# Antibody Fv mutations against a bAvd-like domain-containing protein

The target is a bAvd-like domain-containing protein.

Target sequence: MEPIEEATKCYDQMLIVERYERVISYLYPIAQSIPSKHGVAREMFLKCLLGQVELFIVAGKSNQVSKLYAAHAGLAMLRFWLRFLAGIQKPHAMTPHQVETAQVLIAEVGRILGSWIGRVNRKGQAGK

Starting Fv, numbered sequentially along each chain: VH: EVQLVESGGGLIQPGGSLRLSCAASGLPIFIYYMHWVRQAPGKGLEWVSVLLILGSTSYADSVKGRFTISRNNSKNTLYLQMNSLRAEDTAIYYCARISIDESSSWGQGTLVTVSS VL: DIQMTQSPSSVSASVGDRVTITCRASQGISIFLAWYQQKPGKAPQLLIYAADKLQSGVPPRFSGSGSGTDFTLTITSLQPEDFASYYCQQLANRARLTFGGGTKVEIK

A model of the two together, with the target as the first chain:
Amino acid sequence: MEPIEEATKCYDQMLIVERYERVISYLYPIAQSIPSKHGVAREMFLKCLLGQVELFIVAGKSNQVSKLYAAHAGLAMLRFWLRFLAGIQKPHAMTPHQVETAQVLIAEVGRILGSWIGRVNRKGQAGK
Amino acid sequence: EVQLVESGGGLIQPGGSLRLSCAASGLPIFIYYMHWVRQAPGKGLEWVSVLLILGSTSYADSVKGRFTISRNNSKNTLYLQMNSLRAEDTAIYYCARISIDESSSWGQGTLVTVSS
Amino acid sequence: DIQMTQSPSSVSASVGDRVTITCRASQGISIFLAWYQQKPGKAPQLLIYAADKLQSGVPPRFSGSGSGTDFTLTITSLQPEDFASYYCQQLANRARLTFGGGTKVEIK
């Protein structure tokens, strides 16, 4: 009984991290090319991009739905930084194509997270 | 939709070299864990190599030091450079994107024959 | 490496039979096991992922079970198109995958 529940949580965490690795693999080299003139924005973006992994791992190791919502907020923050970087001029930080591709990859991560939150919420309701 | 097409197989003498290619369509291959898997005639599947995220590599012990996995991102193509080939390297070589869920995909394979 | 011991190596069966194939890992792999079907001259096709989840389009006569070290693929009513080779594969170590030795399901 409990080993099956641990395996299910392990699967959700491993799946979302696997999908998020695609986001990192795409955005990390792009972020390294952001001009030094925008260095503060670049650093904030990189911290958000890489820090998201901790949020998924903590959510997977916890019994608290609040950790899943924190991971959801982290994705929203990442989407904010993409919009912000797309709007930077003199010099340009990210192309519209790069942002669009990243949003497609992030959307898949978001669907996995949404399904995970839904399962945890339903389980909590059934237990009451 | 991702499609994978292998090429570069053929007949080679022991000690020779070949480079296999895997052309991919769809999203960039550098965002996936990309693998080579081989199957000797009449035998089972054997994992050969992986290109991990951000460029790290891993190899089966049977090919380590002789084979090199690499990619060209602009051509969206994965490679397997095979050196010091032996008769036991004779196999169909598959290119694969392998995931923990249903999204795995495989090419149709390319035959490598190592024979005098 | 995580060794995958698959048995039997072959089985002769008739249409309608129940076929059971087992796979044992040399160390715990949780549910990170996939089953593949391969027909002659074709690439492997995913049947089951995460030990017990059916790939889209796979008939419900296929089922997987197990976690940890011991896993089973079951075909509950063998059909003519099911005569093929079957392989298990661990994904617990994503940097070093391993396959079972395979099971050939043949017509009796």

All structures and effects described here come from computational prediction, not measurement.

## Heavy F30→L, Y33→L, D101→H and light F32→W

Predicted binding is greatly reduced, and the mutant has no reliable pose. Originally, heavy Y33 hydrogen-bonds to target E21 and heavy D101 forms a salt bridge with target R19. Leucine cannot make that hydrogen bond, and histidine lacks the negative charge, although the two packing changes could also contribute.

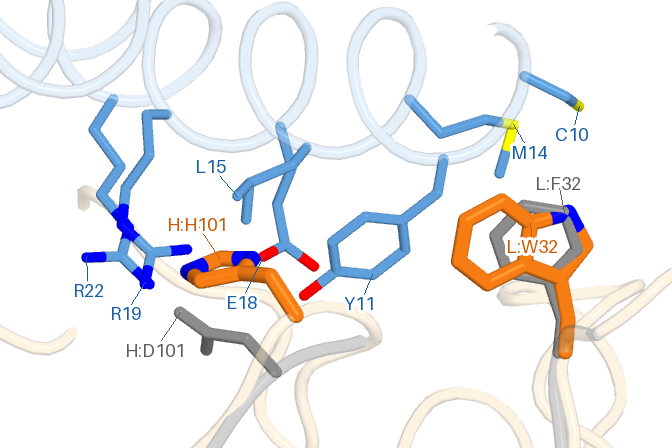
Light F32→W and heavy D101→H overlaid on the earlier pose near target Y11, M14 and R19, with old side chains gray, new ones orange and target residues blue. Only one of the repeated predictions is pictured each time, with dashes for its possible hydrogen bonds; only those that persist from model to model count as bonds in the text.

## Heavy F30→W and I31→L

This pair greatly improves predicted binding and is carried forward. In CDR-H1, W30 lies against target Y26 and L105, where F30 met S25 and Y26. I31 spread across target R22, S25, Y26 and L105, whereas L31 concentrates on R22 and adds a backbone hydrogen bond. Heavy Y33, I53 and L54 gain contacts with target E18, R22 and E21, respectively, suggesting that the loops seat better.

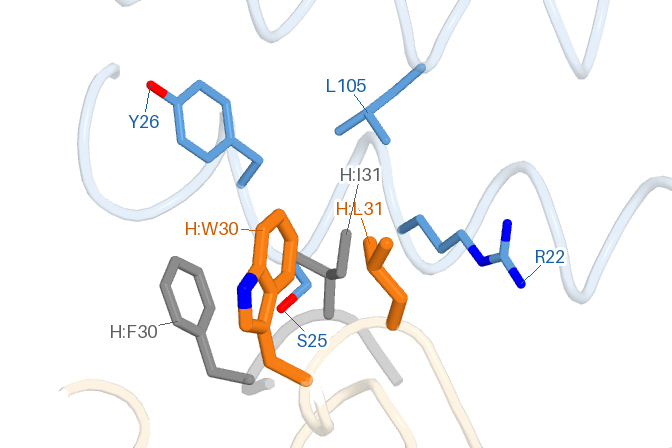
Heavy I31→L and F30→W beside target R22, S25, Y26 and L105.

## Heavy L31→V and Y33→F

Predicted binding falls sharply against the best design so far. V31 touches target R22 and Y26 but loses the backbone hydrogen bond. F33, lacking the hydroxyl that bonded to target E21, makes no stable contact. Both polar links may matter.

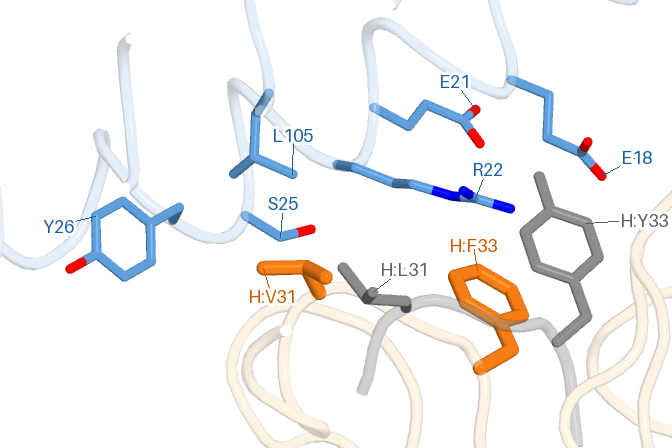
Heavy L31→V and Y33→F near target E18, E21, R22 and Y26.

## Heavy L52→K and I100→L

Predicted binding is improved, and both mutations are kept. In CDR-H3, L100 retains the hydrophobic contacts with target M14 and L15 and trades packing on Y11 for a backbone hydrogen bond to it. Position 52 has no consistent contact before or after, so L100 is the likelier cause, though it is not tested alone.

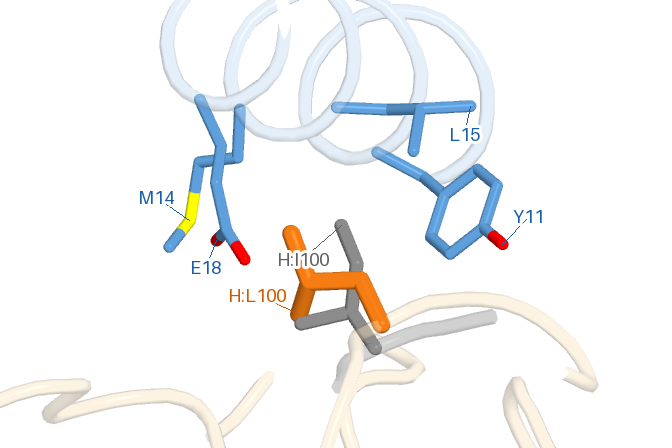
Heavy I100→L among target Y11, M14, L15 and E18.

## Heavy Y33→M and L54→Y

The mutant shows a large reduction in predicted binding. M33 only grazes target E18 and cannot replace the tyrosine's hydrogen bond to E21. In CDR-H2, L54 covered target E21, I24 and S25, but the bulkier Y54 meets only E21. Heavy L31 also loses its bond to target R22.

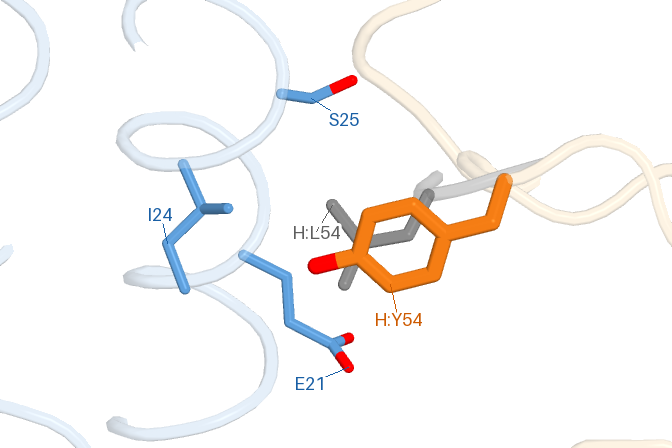
Heavy L54→Y beside target E21, I24 and S25.

## Heavy L31→T, I53→V and light I31→F, R94→L

Predicted binding drops steeply, with no dependable pose to inspect. Light R94→L removes the charge that paired with target E18, and the smaller heavy side chains may weaken packing around target R22. Light F31 adds bulk where isoleucine met target Y11. These effects cannot be separated.

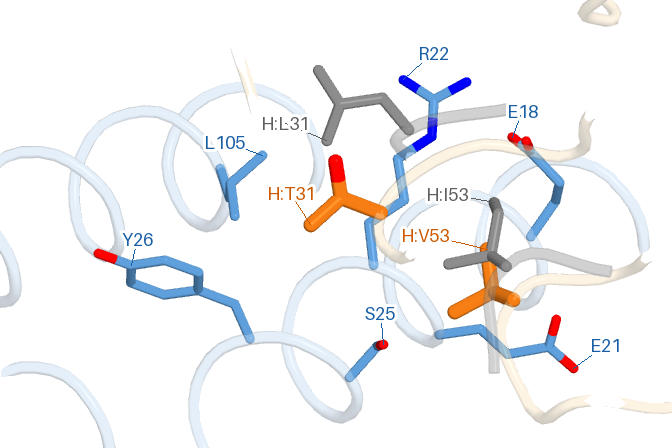
Heavy I53→V and L31→T near target E21, R22 and Y26.

## Heavy L31→T, Y33→G, I53→F and light Y49→F

Here predicted binding is much reduced. Glycine removes the side chain that engaged target E18 and E21. Heavy T31 and F53 both leave target R22, meeting Y26 and L105, and E21 and S25, respectively. Light framework position 49 still only brushes target Y11, so the heavy mutations are the more plausible cause.

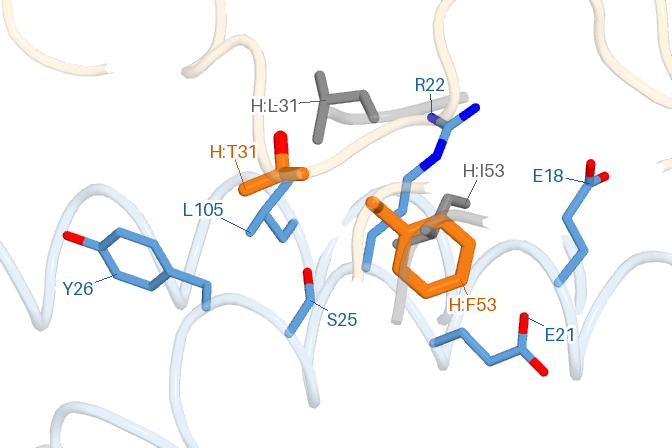
Heavy I53→F and L31→T near target E21, R22, S25 and Y26.

## Heavy L31→I and L100→V

These conservative mutations greatly reduce predicted binding. Heavy I31 regains its broad contacts but loses the bond to target R22. V100 keeps target M14 and L15, while its backbone bond moves from Y11 to E18. Heavy Y33 loses both target glutamates, so small shape changes appear to disturb the neighboring contacts.

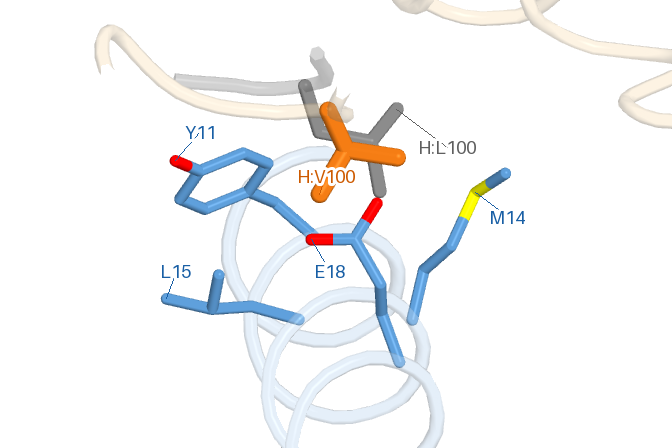
Heavy L100→V among target Y11, M14, L15 and E18.

## Light S30→E and L91→E

Predicted binding is strongly reduced, and the model cannot place the Fv with confidence. Light S30 had only marginal contact with target A7 and C10, and light L91 with target M14. Placing negative charges beside these largely nonpolar residues may cost hydration without providing a charge partner.

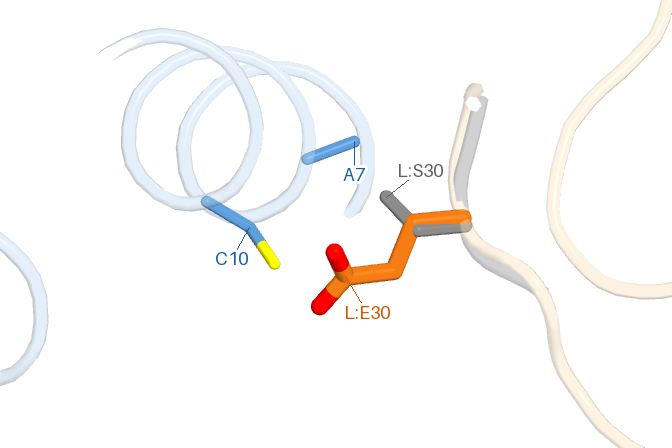
Light S30→E overlaid on the earlier pose near target A7 and C10.

## Heavy W30→F and L31→I

Restoring the starting residues greatly reduces predicted binding. F30 keeps target Y26 and gains a backbone bond to S25, but I31 loses the one to R22. Heavy Y33 disengages from target E18 and E21, and heavy R97 approaches the like-charged target R22. The result supports W30 and L31 as a pair, even though I31 touches more residues.

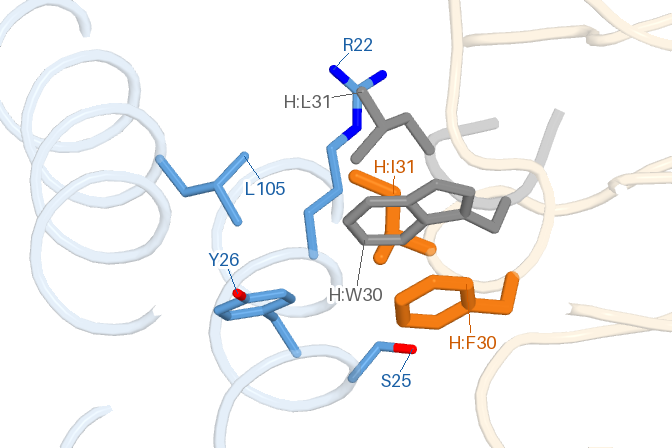
Heavy L31→I and W30→F beside target R22, S25, Y26 and L105.

## Heavy Y33→R, I53→G, L54→F and light Y49→W

The mutant's predicted binding is far below that of the best design so far. R33 forms salt bridges with target E18 and E21, and light W49 now rests on target Y11. However, G53 gives up packing on target E21 and R22, F54 loses S25, and heavy L31 loses its bond to R22. The new charge pairs apparently cannot offset these losses.

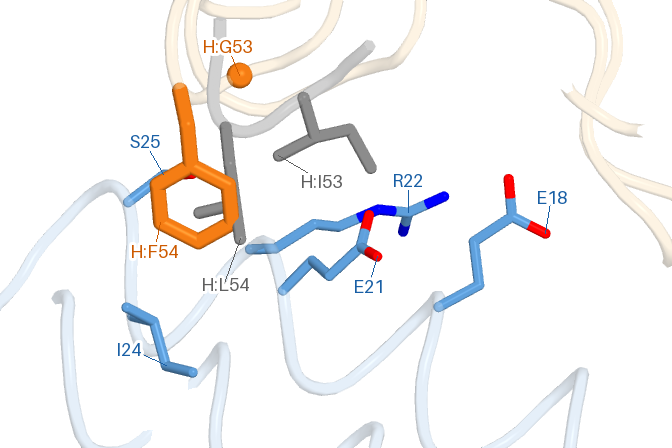
Heavy L54→F and I53→G near target E21, R22, I24 and S25.

## Light A92→G and R94→Y

Predicted binding is reduced, though less severely. In CDR-L3, Y94 keeps contact with target M14 but replaces the salt bridge to E18 with a hydrogen bond. G92 loses only a faint contact with M14. The missing charge is a reasonable explanation, although glycine may also loosen the loop.

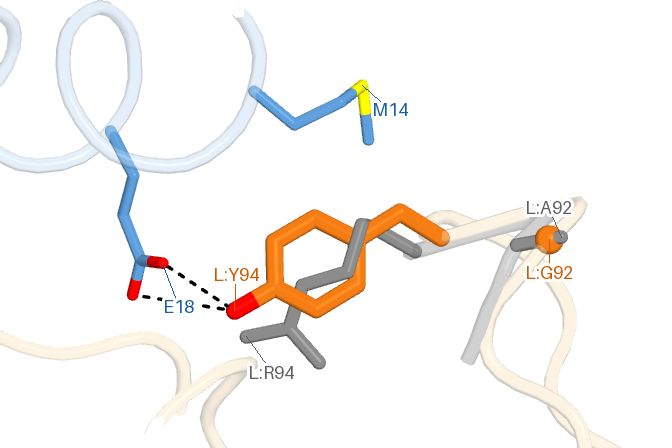
Light R94→Y and A92→G beside target M14 and E18.

## Heavy S56→Q and light S30→G, F32→N, A95→S

Together these mutations improve predicted binding, and all are carried forward. Light N32 touches only target M14, whereas F32 also covered C10 and Y11. Light G30 skims target A7, and heavy Q56 and light S95, like their predecessors, make no lasting contact. Heavy L100 gains packing on target Y11, and heavy D101 on L15. Removing the ring may make room for CDR-H3, but the contacts do not settle the cause.

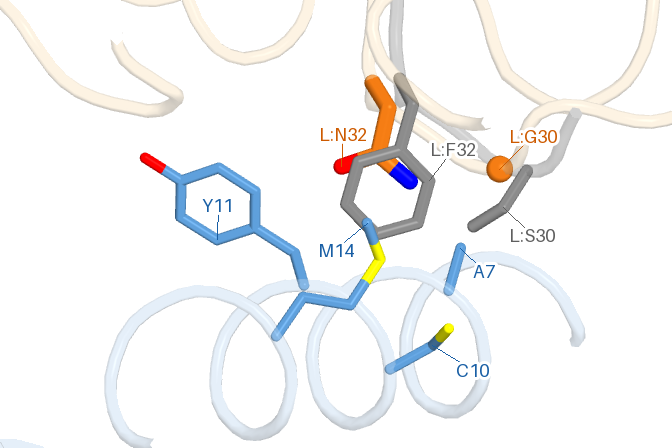
Light F32→N and S30→G near target A7, C10, Y11 and M14.

## Heavy Y33→L, L54→Y and light I31→F, R94→K

A large loss of predicted binding follows, and no credible pose emerges. Heavy L33 cannot hydrogen-bond to target E21, while rings replace aliphatic side chains against target I24 (heavy 54) and Y11 (light 31). Light K94 keeps the positive charge, but whether it could reach target E18 is unresolved.

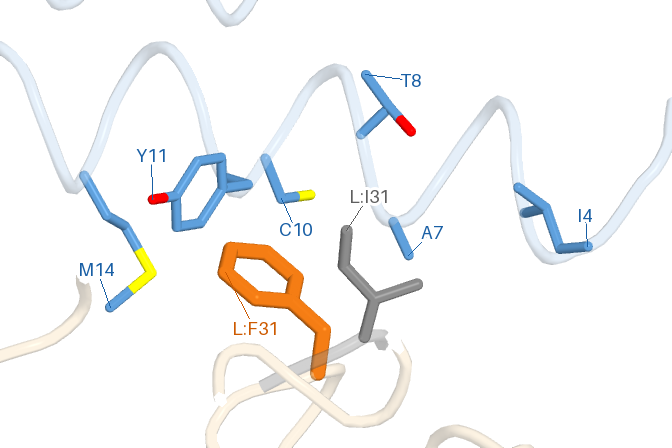
Light I31→F near target A7, T8 and Y11.

## Heavy L54→Y and light L91→I

Predicted binding is markedly reduced. Heavy Y54 keeps target I24 and S25 but leaves E21, and neighboring I53 loses target R22. Light position 91 remains at the fringe of target M14. A poor fit of tyrosine in CDR-H2 is plausible, though the light mutation could act indirectly.

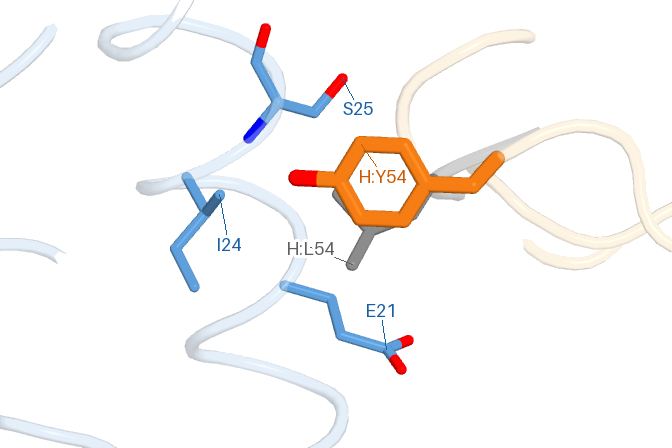
Heavy L54→Y beside target E21, I24 and S25.

## Heavy Y33→E and L100→S

This pair sharply reduces predicted binding. E33 puts a negative charge near target E21, turning a hydrogen bond into likely repulsion. S100 hydrogen-bonds to target Y11 and E18 but gives up leucine's packing on Y11, M14 and L15, a patch that seems to need a hydrophobic side chain.

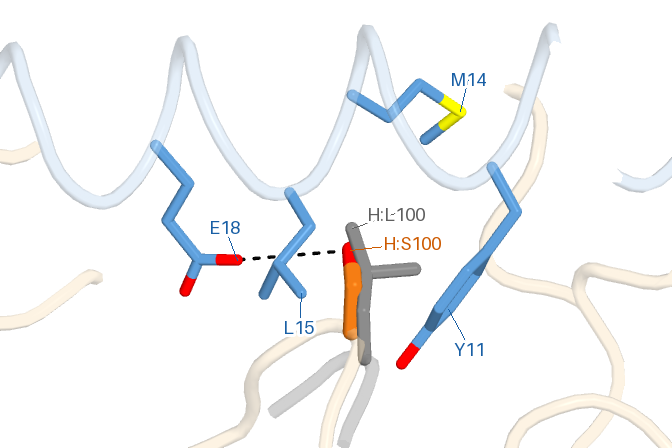
Heavy L100→S among target Y11, M14, L15 and E18.

## Heavy Y33→P, L100→I and light Y49→F, L91→M

Predicted binding is again greatly reduced. P33 touches target E18 but loses E21. I100 lies against target M14, L15 and E18, with neither the packing nor the backbone bond to Y11. Both light positions remain peripheral, which points toward the heavy mutations.

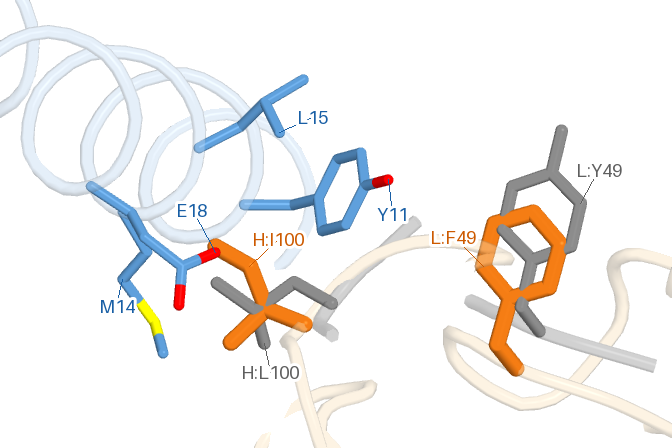
Heavy L100→I and light Y49→F near target Y11, M14, L15 and E18.

## The best design and what the target favors

The best design carries heavy F30→W, I31→L, L52→K, S56→Q and I100→L, with light S30→G, F32→N and A95→S. Its modelled interface is confident, and its predicted binding is greatly improved over the start.

Final sequence: VH: EVQLVESGGGLIQPGGSLRLSCAASGLPIWLYYMHWVRQAPGKGLEWVSVLKILGQTSYADSVKGRFTISRNNSKNTLYLQMNSLRAEDTAIYYCARISLDESSSWGQGTLVTVSS VL: DIQMTQSPSSVSASVGDRVTITCRASQGIGINLAWYQQKPGKAPQLLIYAADKLQSGVPPRFSGSGSGTDFTLTITSLQPEDFASYYCQQLANRSRLTFGGGTKVEIK

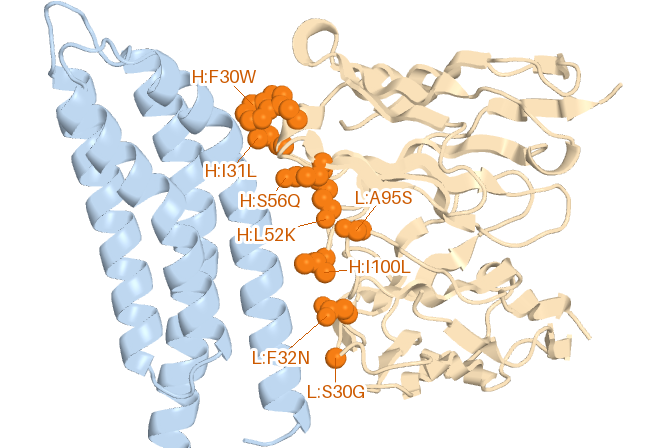
The final complex, with the target pale blue, the binder pale orange and side chains that differ from the start as orange spheres.

Because mutations come in groups, single-position preferences are inferences. On the target's helical surface, the predictions favor hydrophobic cover of Y11, M14 and L15 by leucine at heavy 100, flanked by light I31, A50 and N32. The charged residues favor complementary partners: light R94 for target E18, heavy D101 for R19 and the heavy Y33 hydroxyl for E21. Around target E21, R22, I24 and S25, aliphatic heavy L31, I53 and L54 fare best. L31 is favored alongside heavy W30, although W30 is not among the final design's firm contacts.

The predictions argue against replacing heavy Y33, putting β-branched residues at heavy 31 or 100, or adding rings at heavy 53 or 54. They also disfavor removing the charge at light 94 and placing acidic side chains near target E21 or the nonpolar A7, C10 and M14.